The target is a PAS domain-containing protein from Ferruginibacter.

Target sequence: MELTSNKNCKAPLLSWDIFCITYNSLMKDAEKHQQSALAIKQIALLNKWSKQQTKEAVENIQQYVIVVTDHLQRISYTGKGFQEMTGYSFEEAKGRNPKFLQGIATNKENTQAVRQQLYQKESTEIILENYRKNGEQYLCKIIIKPIININNKLVNFIAYEKEIAA

Starting nanobody, numbered sequentially along its chain: QVQLQESGGGLVQPGGSLRLSCAASGRISSDSSMSWFRQAPGKEREFVATARADGGSTFYADSVQGRFTVSRDNAKNTVYLQMNSLKPEDTAVYYCAIGERLGRIIILKYWGQGTQVTVSS

Computed backbone of the complex, before any changes:
């Protein structure tokens, strides 16, 4: 391997600096993705999700902010990007009904009707008019799916969320 | 049942303009939203713009902000999309959708068959 002259090189330190910044950013993103995947796999194991349900959730970490609730729609997990999008930490959201985030229903009758519709239809795409913690309005595309586990029991709802306009 | 018919698509050069229309037949609620989505080959359908009922706010995807304008004529149950300064990346099938409102939730209940927009030199 040669360490020949750099007589035609003018700013190798600048190129190296740009590379290091990009590399550190990529490594940080890879670590966050890995942590999110492990968290989802742990939820899936505890609640006996199918392998396909687990795979789908893991495959969507990059494109969507993932929110998981229990069967009573209490938030049990918020994924990568949740705080950046909503302004709320996981600790602020944990255990709360998602009314303040998703607005799925305004009363119990609407909640039951919406749940029936989502359970019976593969397409559960909705647009939510959300407000960040600081009060800023944004539009969020949400795909909500019930998780019926391998024992045929409803254990969770999973939401795939993406900010589409502000 | 509600039926949606898009029109106004076509072939246009970069920098050009097109105006899409979508007429809804049948009964729609007075607080429904009318929205535009688009889908390029091999990509997921993506949001473009929405017009709320009765002079409500409009929202636009970042990629079209400042270039596209959504409007609606409630007497005709028709939504329009004025597309200016078109770029090759705007090439897609454009879909009209009607959303039913449940508080802050908009459920996209009815979809049109789409109209092709092609931006090519």
């Amino acid at each position: 391997m040669e360490l020949t002259s750099n007589k035609n090189c003018k700013a190798p330190l600048l190129s190296w600096d740009i590379f290091c910044i990009t590399y550190n950013s990529l490594m940080k993103d890879a670590e966050k993705h890995q942590q999110s995947a492990l968290a989802i796999k742990q939820i899936a194991l505890l609640n006996k999700w199918s392998k396909q349900q687990t795979k789908e959730a893991v495959e969507n970490i990059q494109q969507y902010v993932i929110v998981v609730t229990d069967h009573l729609q209490r938030i049990s997990y918020t994924g990568k990007g949740f705080q950046e999008m909503t302004g709320y930490s996981f600790e602020e959201a944990k255990g709360r009904n998602p009314k303040f985030l998703q607005g799925i229903a305004t009363n119990k009758e609407n909640t039951q009707a919406v749940r029936q519709q989502l359970y019976q239809k593969e397409s559960t795409e909705i647009i939510l008019e959300n407000y960040r913690k600081n009060g800023e309005q944004y539009l969020c595309k949400i795909i909500i799916k019930p998780i019926i586990n391998i024992n045929n029991k409803l254990v969770n709802f999973i939401a795939y969320e993406k900010e589409i306009a502000a | 049942q509600v039926q949606l018919q898009e029109s106004g698509g076509g072939l246009v050069q970069p920098g050009g303009s097109l105006r899409l229309s979508c007429a809804a037949s049948g009964r729609i609620s007075s607080d429904s939203s009318m929205s535009w989505f688009r889908q390029a080959p091999g990509k997921e359908r993506e949001f473009v713009a929405t017009a709320r009922a009765d002079g409500g706010s409009t929202f636009y995807a970042d990629s079209v902000q400042g270039r596209f304008t959504v409007s609606r004529d409630n007497a005709k149950n028709t939504v329009y999309l004025q597309m200016n300064s078109l770029k090759p990346e705007d090439t897609a099938v454009y879909y009209c959708a009607i959303g039913e409102r449940l508080g802050r939730i908009i459920i996209l209940k009815y979809w049109g068959q789409g109209t092709q927009v092609t931006v090519s030199s």

All structures and binding outcomes here are predictions, with no experimental measurement behind them.

## Variant 1: positions 104 and 108

By the model's reckoning, swapping Arg104 to Tyr and Leu108 to Ile, both in the binder's CDR3, gives a weaker binder than the starting design, which remains the reference. Arg104 pairs backbone to backbone with target Glu129 and rests against it and Tyr131, while Leu108 lies against target Glu125 and Ile127. The variant has no reliable docked structure, and neither swap can be singled out.

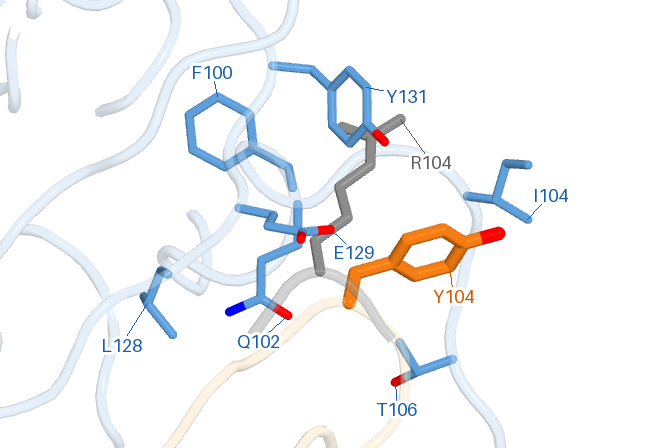
Arg104 to Tyr near target Glu129 and Tyr131, with the old side chain gray, the new one orange and target residues blue. These views use one predicted model apiece and draw its polar contacts as dashes; a bond that most other predictions lack is treated as absent in the text.

## Variant 2: position 105

Here Ile105 to Arg is examined, and predicted binding is diminished. In the reference, this CDR3 isoleucine nestles against target Ile104, Ile126 and Leu128. The variant cannot be placed with confidence, plausibly because a long, charged side chain suits that hydrophobic patch poorly.

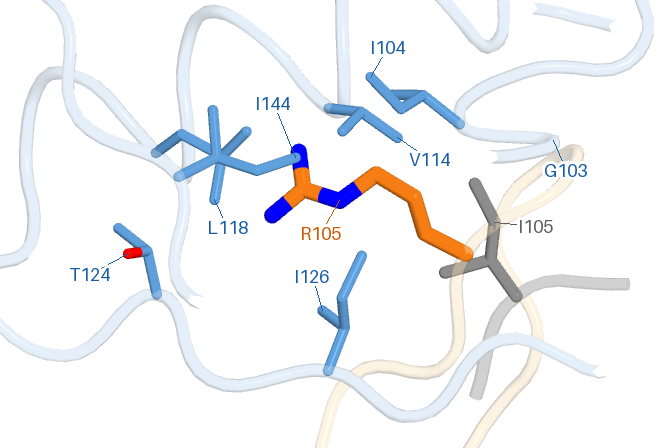
Ile105 to Arg, overlaid on the earlier pose, near target Ile104 and Ile126.

## Variant 3: position 59

If Phe59 were swapped to Tyr in CDR2, binding would probably be compromised. The phenyl ring lies on target Leu139 and Ala165. Tyrosine adds only a hydroxyl, yet its pose is uncertain, perhaps because a polar group is awkward beside these nonpolar residues.

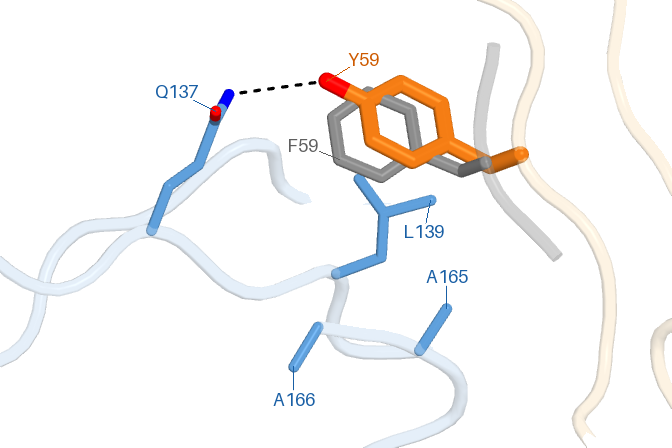
Phe59 to Tyr beside target Leu139 and Ala165.

## Variant 4: position 57

With Ser57 swapped to Arg, computed binding far surpasses that of the reference. The CDR2 serine makes no lasting contact, whereas arginine hydrogen-bonds to the backbone of target Gln137 and Ala166. Its length and donor groups probably let it reach acceptors that serine cannot. Binder Phe47 also gains contact with target Leu139, and Phe59 with Ala166, although Glu44 loses its hydrogen bond to target Gln63. This variant becomes the reference.

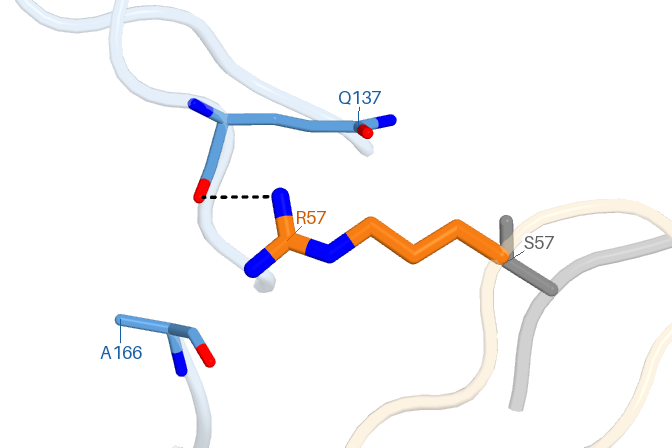
Ser57 to Arg with target Gln137 and Ala166.

## Variant 5: position 59

The model rates the Phe59 to Ala variant a much weaker binder than the reference. The ring now covers target Gln137, Tyr138, Leu139, Ala165 and Ala166. A methyl group is probably too small to replace it, and no dependable pose emerges.

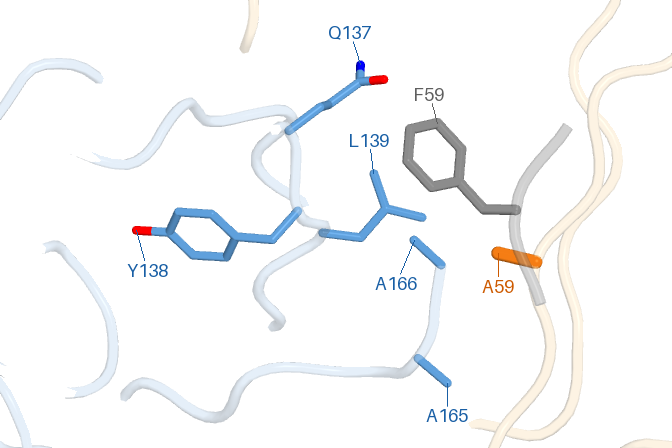
Phe59 to Ala near target Gln137, Tyr138, Leu139 and Ala165.

## Variant 6: position 109

Lys109 to Trp is examined in CDR3, and modelled binding is reduced. Neither side chain holds a steady contact with the target, so the contacts leave the loss unexplained. Lys109 stays in the reference.

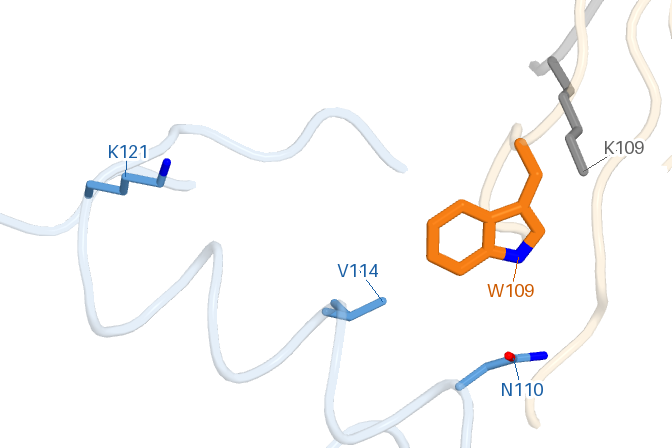
Lys109 to Trp, shown with target Asn110, Val114 and Lys121.

## Variant 7: position 108

Swapping Leu108 to Tyr would probably compromise binding severely. Leucine rests on Ile127, in a target strand that CDR3 runs alongside. Tyrosine yields no trustworthy pose, which suggests that its rigid, polar-tipped ring fits poorly there.

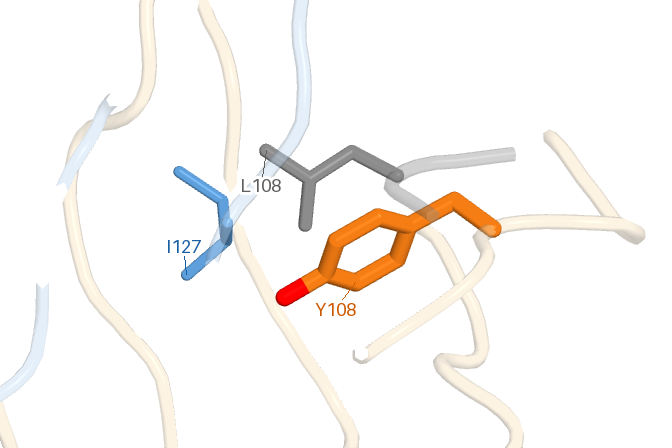
Leu108 to Tyr beside target Ile127.

## Variant 8: positions 59 and 108

With Phe59 swapped to Ile and Leu108 to Met, predicted binding resembles that of the reference. Ile59 keeps only target Leu139 from the ring's broad footprint. Met108 trades target Ile127 for Glu125, with which it packs and pairs backbones. Binder Phe37 also reaches Glu125 and Arg57 gains a hydrogen bond to target Gln137, while Ile106 stops packing on Ile127. Gains and losses may cancel, and neither swap is carried forward.

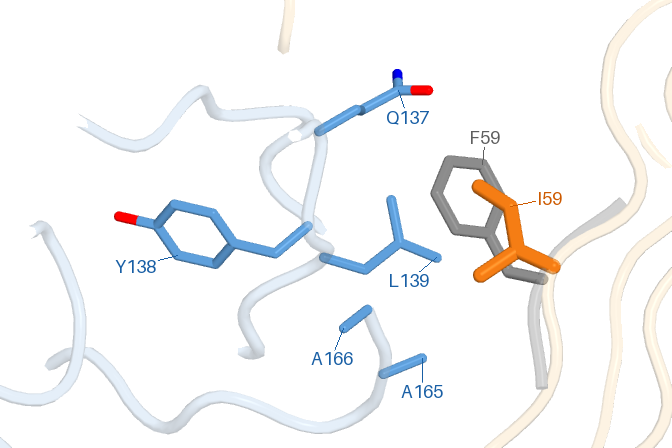
Phe59 to Ile near target Gln137, Leu139 and Ala165.

## Variant 9: positions 52 and 101

As the model sees it, swapping Arg52 to Thr and Arg101 to Ala produces a far weaker binder. These arginines, from CDR2 and CDR3, each form a salt bridge with target Glu129. Short, neutral replacements cannot pair with that charge, a likely reason the variant has no convincing pose. The share owed to each swap is unknown.

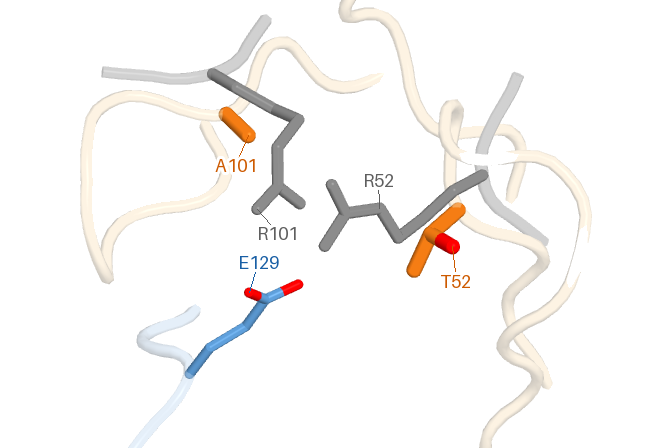
Arg52 to Thr and Arg101 to Ala, overlaid on the earlier pose, with target Glu129.

## Variant 10: positions 59 and 102

Here Phe59 to Tyr is combined with Leu102 to Ala, and expected binding is greatly diminished. Tyr59 hydrogen-bonds to target Gln137 and still lies on Leu139 and Ala165, but no longer on Tyr138 or Ala166. In CDR3, Leu102 only grazes target Val114 and Gln117, and alanine merely brushes Asn110. The new hydrogen bond apparently cannot offset what is lost, though either swap may contribute.

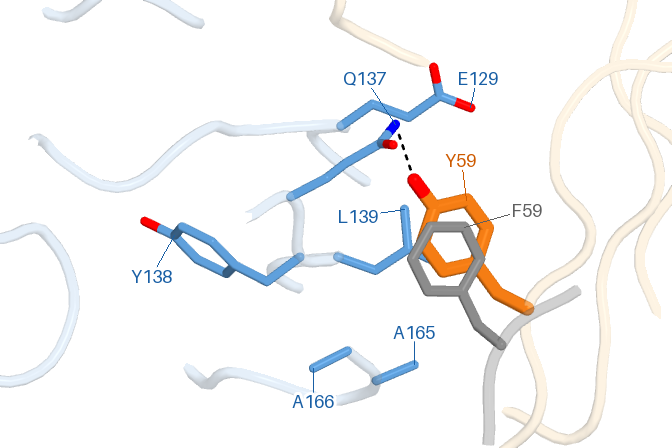
Phe59 to Tyr with target Gln137, Leu139 and Ala165.

## Variant 11: positions 35 and 109

If Ser35 were swapped to Pro and Lys109 to Gln, binding would probably improve. In CDR1, serine has no persistent contact, but proline sets its nonpolar ring against target Ile127. Gln109, like lysine, makes no steady contact.

Binder Phe37 also settles on Ile127, Leu108 pairs backbones with target Glu125, and Arg57 gains a hydrogen bond to target Gln137. Phe59 loses its packing on target Ala166, and Ile106 its packing on Glu129. Fuller burial of Ile127 is a plausible explanation, but the swaps are not separated, and both enter the new reference.

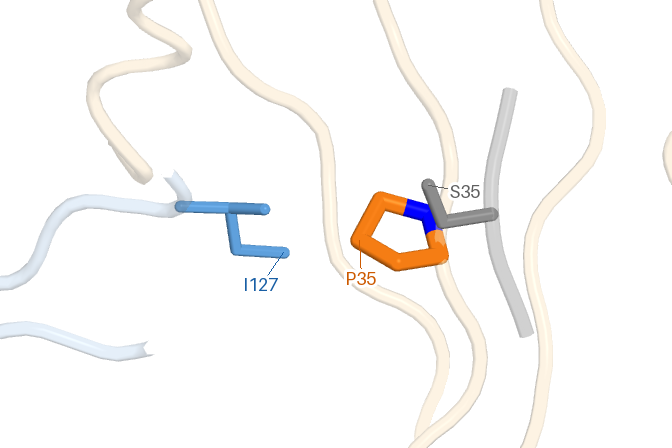
Ser35 to Pro beside target Ile127.

## Variant 12: positions 35 and 106

With Pro35 swapped to Thr and Ile106 to Leu, modelled binding trails that of the reference. Thr35 gives up the contact with target Ile127, whereas Leu106 in CDR3 keeps both its packing and its backbone pairing with that residue. Binder Phe37 also leaves Ile127, and Leu108 lets go of target Glu125, although Ile107 gains target Val114. The pattern suggests a looser grip on the strand, without showing which swap is responsible.

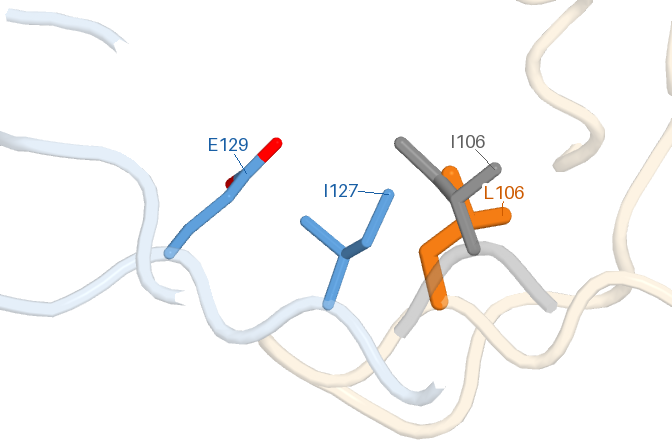
Ile106 to Leu with target Ile127 and Glu129.

## Variant 13: positions 35 and 108

Returning Pro35 to Ser while swapping Leu108 to Ile gives, by the model's estimate, a much weaker binder. Serine scarcely reaches target Ile127. Ile108 keeps the backbone bond to target Glu125 but loses leucine's packing on Glu125 and Ile127, perhaps because it branches closer to the backbone. Binder Ile107 gains target Ile126, which seems poor compensation for uncovering Ile127.

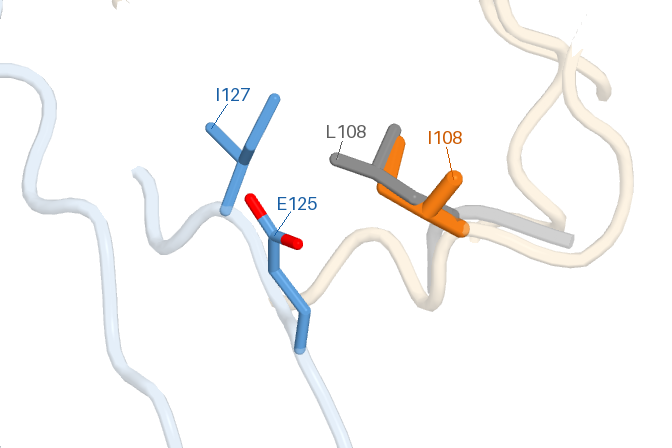
Leu108 to Ile beside target Glu125 and Ile127.

## Variant 14: position 108

Leu108 to His is examined alone, and predicted binding falls sharply. Leucine pairs backbones with target Glu125 and packs against it and Ile127, while the histidine variant cannot be docked reliably. As with tyrosine, a flat, polar ring appears a poor substitute for an aliphatic chain.

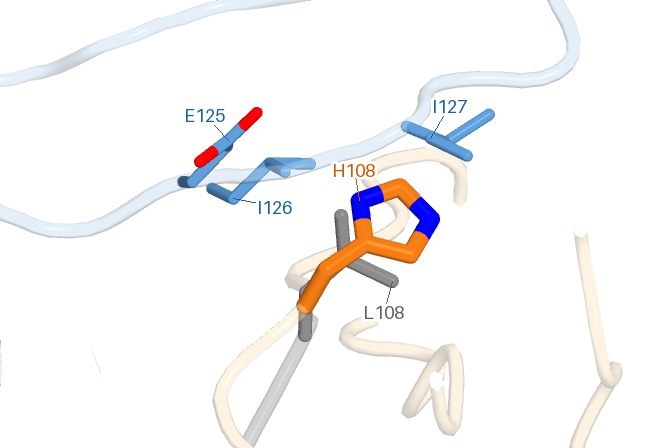
Leu108 to His, overlaid on the earlier pose, near target Glu125, Ile126 and Ile127.

## Variant 15: positions 102 and 105

Swapping Leu102 to Phe and Ile105 to Thr would probably improve binding greatly. Leucine only skims target Ile104 and Val114, whereas the larger phenyl ring sits against both and Asn110. Thr105 gives up isoleucine's contact with target Ile104, retains Phe100 and Ile126, and hydrogen-bonds to the Phe100 backbone. Unlike arginine, it is compact and uncharged, which may let it bring a polar group into this patch.

Binder Arg104 adds a hydrogen bond to the backbone of target Glu129, and Ile107 gains target Val114. The swaps share the credit, and this variant becomes the reference.

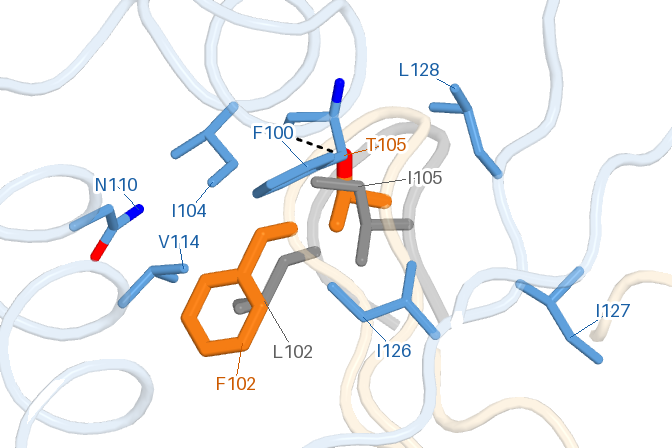
Leu102 to Phe and Ile105 to Thr among target Phe100, Ile104, Asn110, Val114 and Ile126.

## Variant 16: positions 104 and 108

With Arg104 swapped to His and Leu108 to Val, computed binding falls far behind that of the reference. Arginine hydrogen-bonds to the backbone of target Glu129 and lies along it and Tyr131, while leucine covers target Glu125 and Ile127. Both replacements are shorter and may fail to reach these partners, but the pose is too uncertain to tell. Neither is kept.

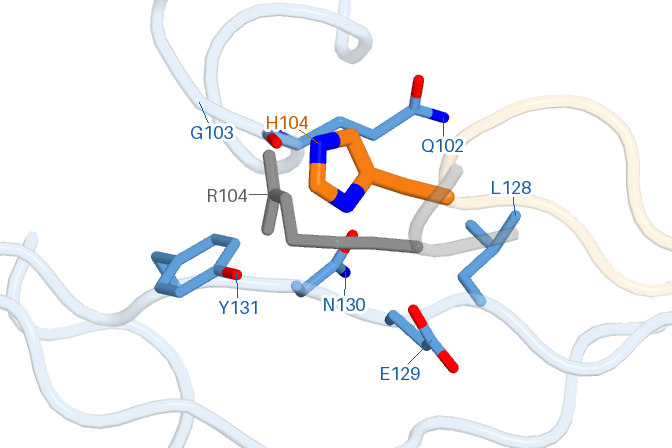
Arg104 to His near target Glu129 and Tyr131.

## What the target wants

The best design is variant 15, carrying Ser35 to Pro, Ser57 to Arg, Leu102 to Phe, Ile105 to Thr and Lys109 to Gln. It is predicted to bind far better than the start, through a confidently modelled interface.

Final sequence: QVQLQESGGGLVQPGGSLRLSCAASGRISSDSSMPWFRQAPGKEREFVATARADGGRTFYADSVQGRFTVSRDNAKNTVYLQMNSLKPEDTAVYYCAIGERFGRTIILQYWGQGTQVTVSS

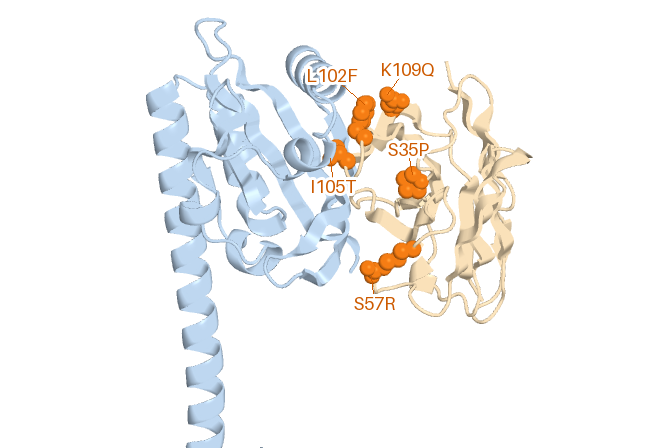
The final complex, with the target pale blue, the binder pale orange and side chains that differ from the start as orange spheres.

The predictions favor a CDR3 that runs along a target strand, with binder Arg104, Ile106 and Leu108 pairing backbones with Glu129, Ile127 and Glu125. Target Ile127 is best covered by nonpolar side chains, here Pro35, Phe37, Ile106 and Leu108. Target Glu129 calls for positive partners, supplied by Arg52 and Arg101.

In CDR2, the clearest single gain comes from a long hydrogen-bond donor, Arg57, reaching target Gln137 and Ala166. Beside it, the predictions favor a large hydrophobic residue, Phe59, over target Leu139 and Ala165, supported by framework Phe47 on Leu139 and Ile164. Against the target's helical residues, they favor aromatic Phe102 together with small, neutral Thr105.

Swaps to avoid are alanine or tyrosine at binder position 59, arginine at 105, tyrosine or histidine at 108, tryptophan at 109, and the joint removal of Arg52 and Arg101. Replacing Pro35 or Arg104, or placing isoleucine or valine at 108, also looks unfavorable, though that evidence comes only from paired swaps.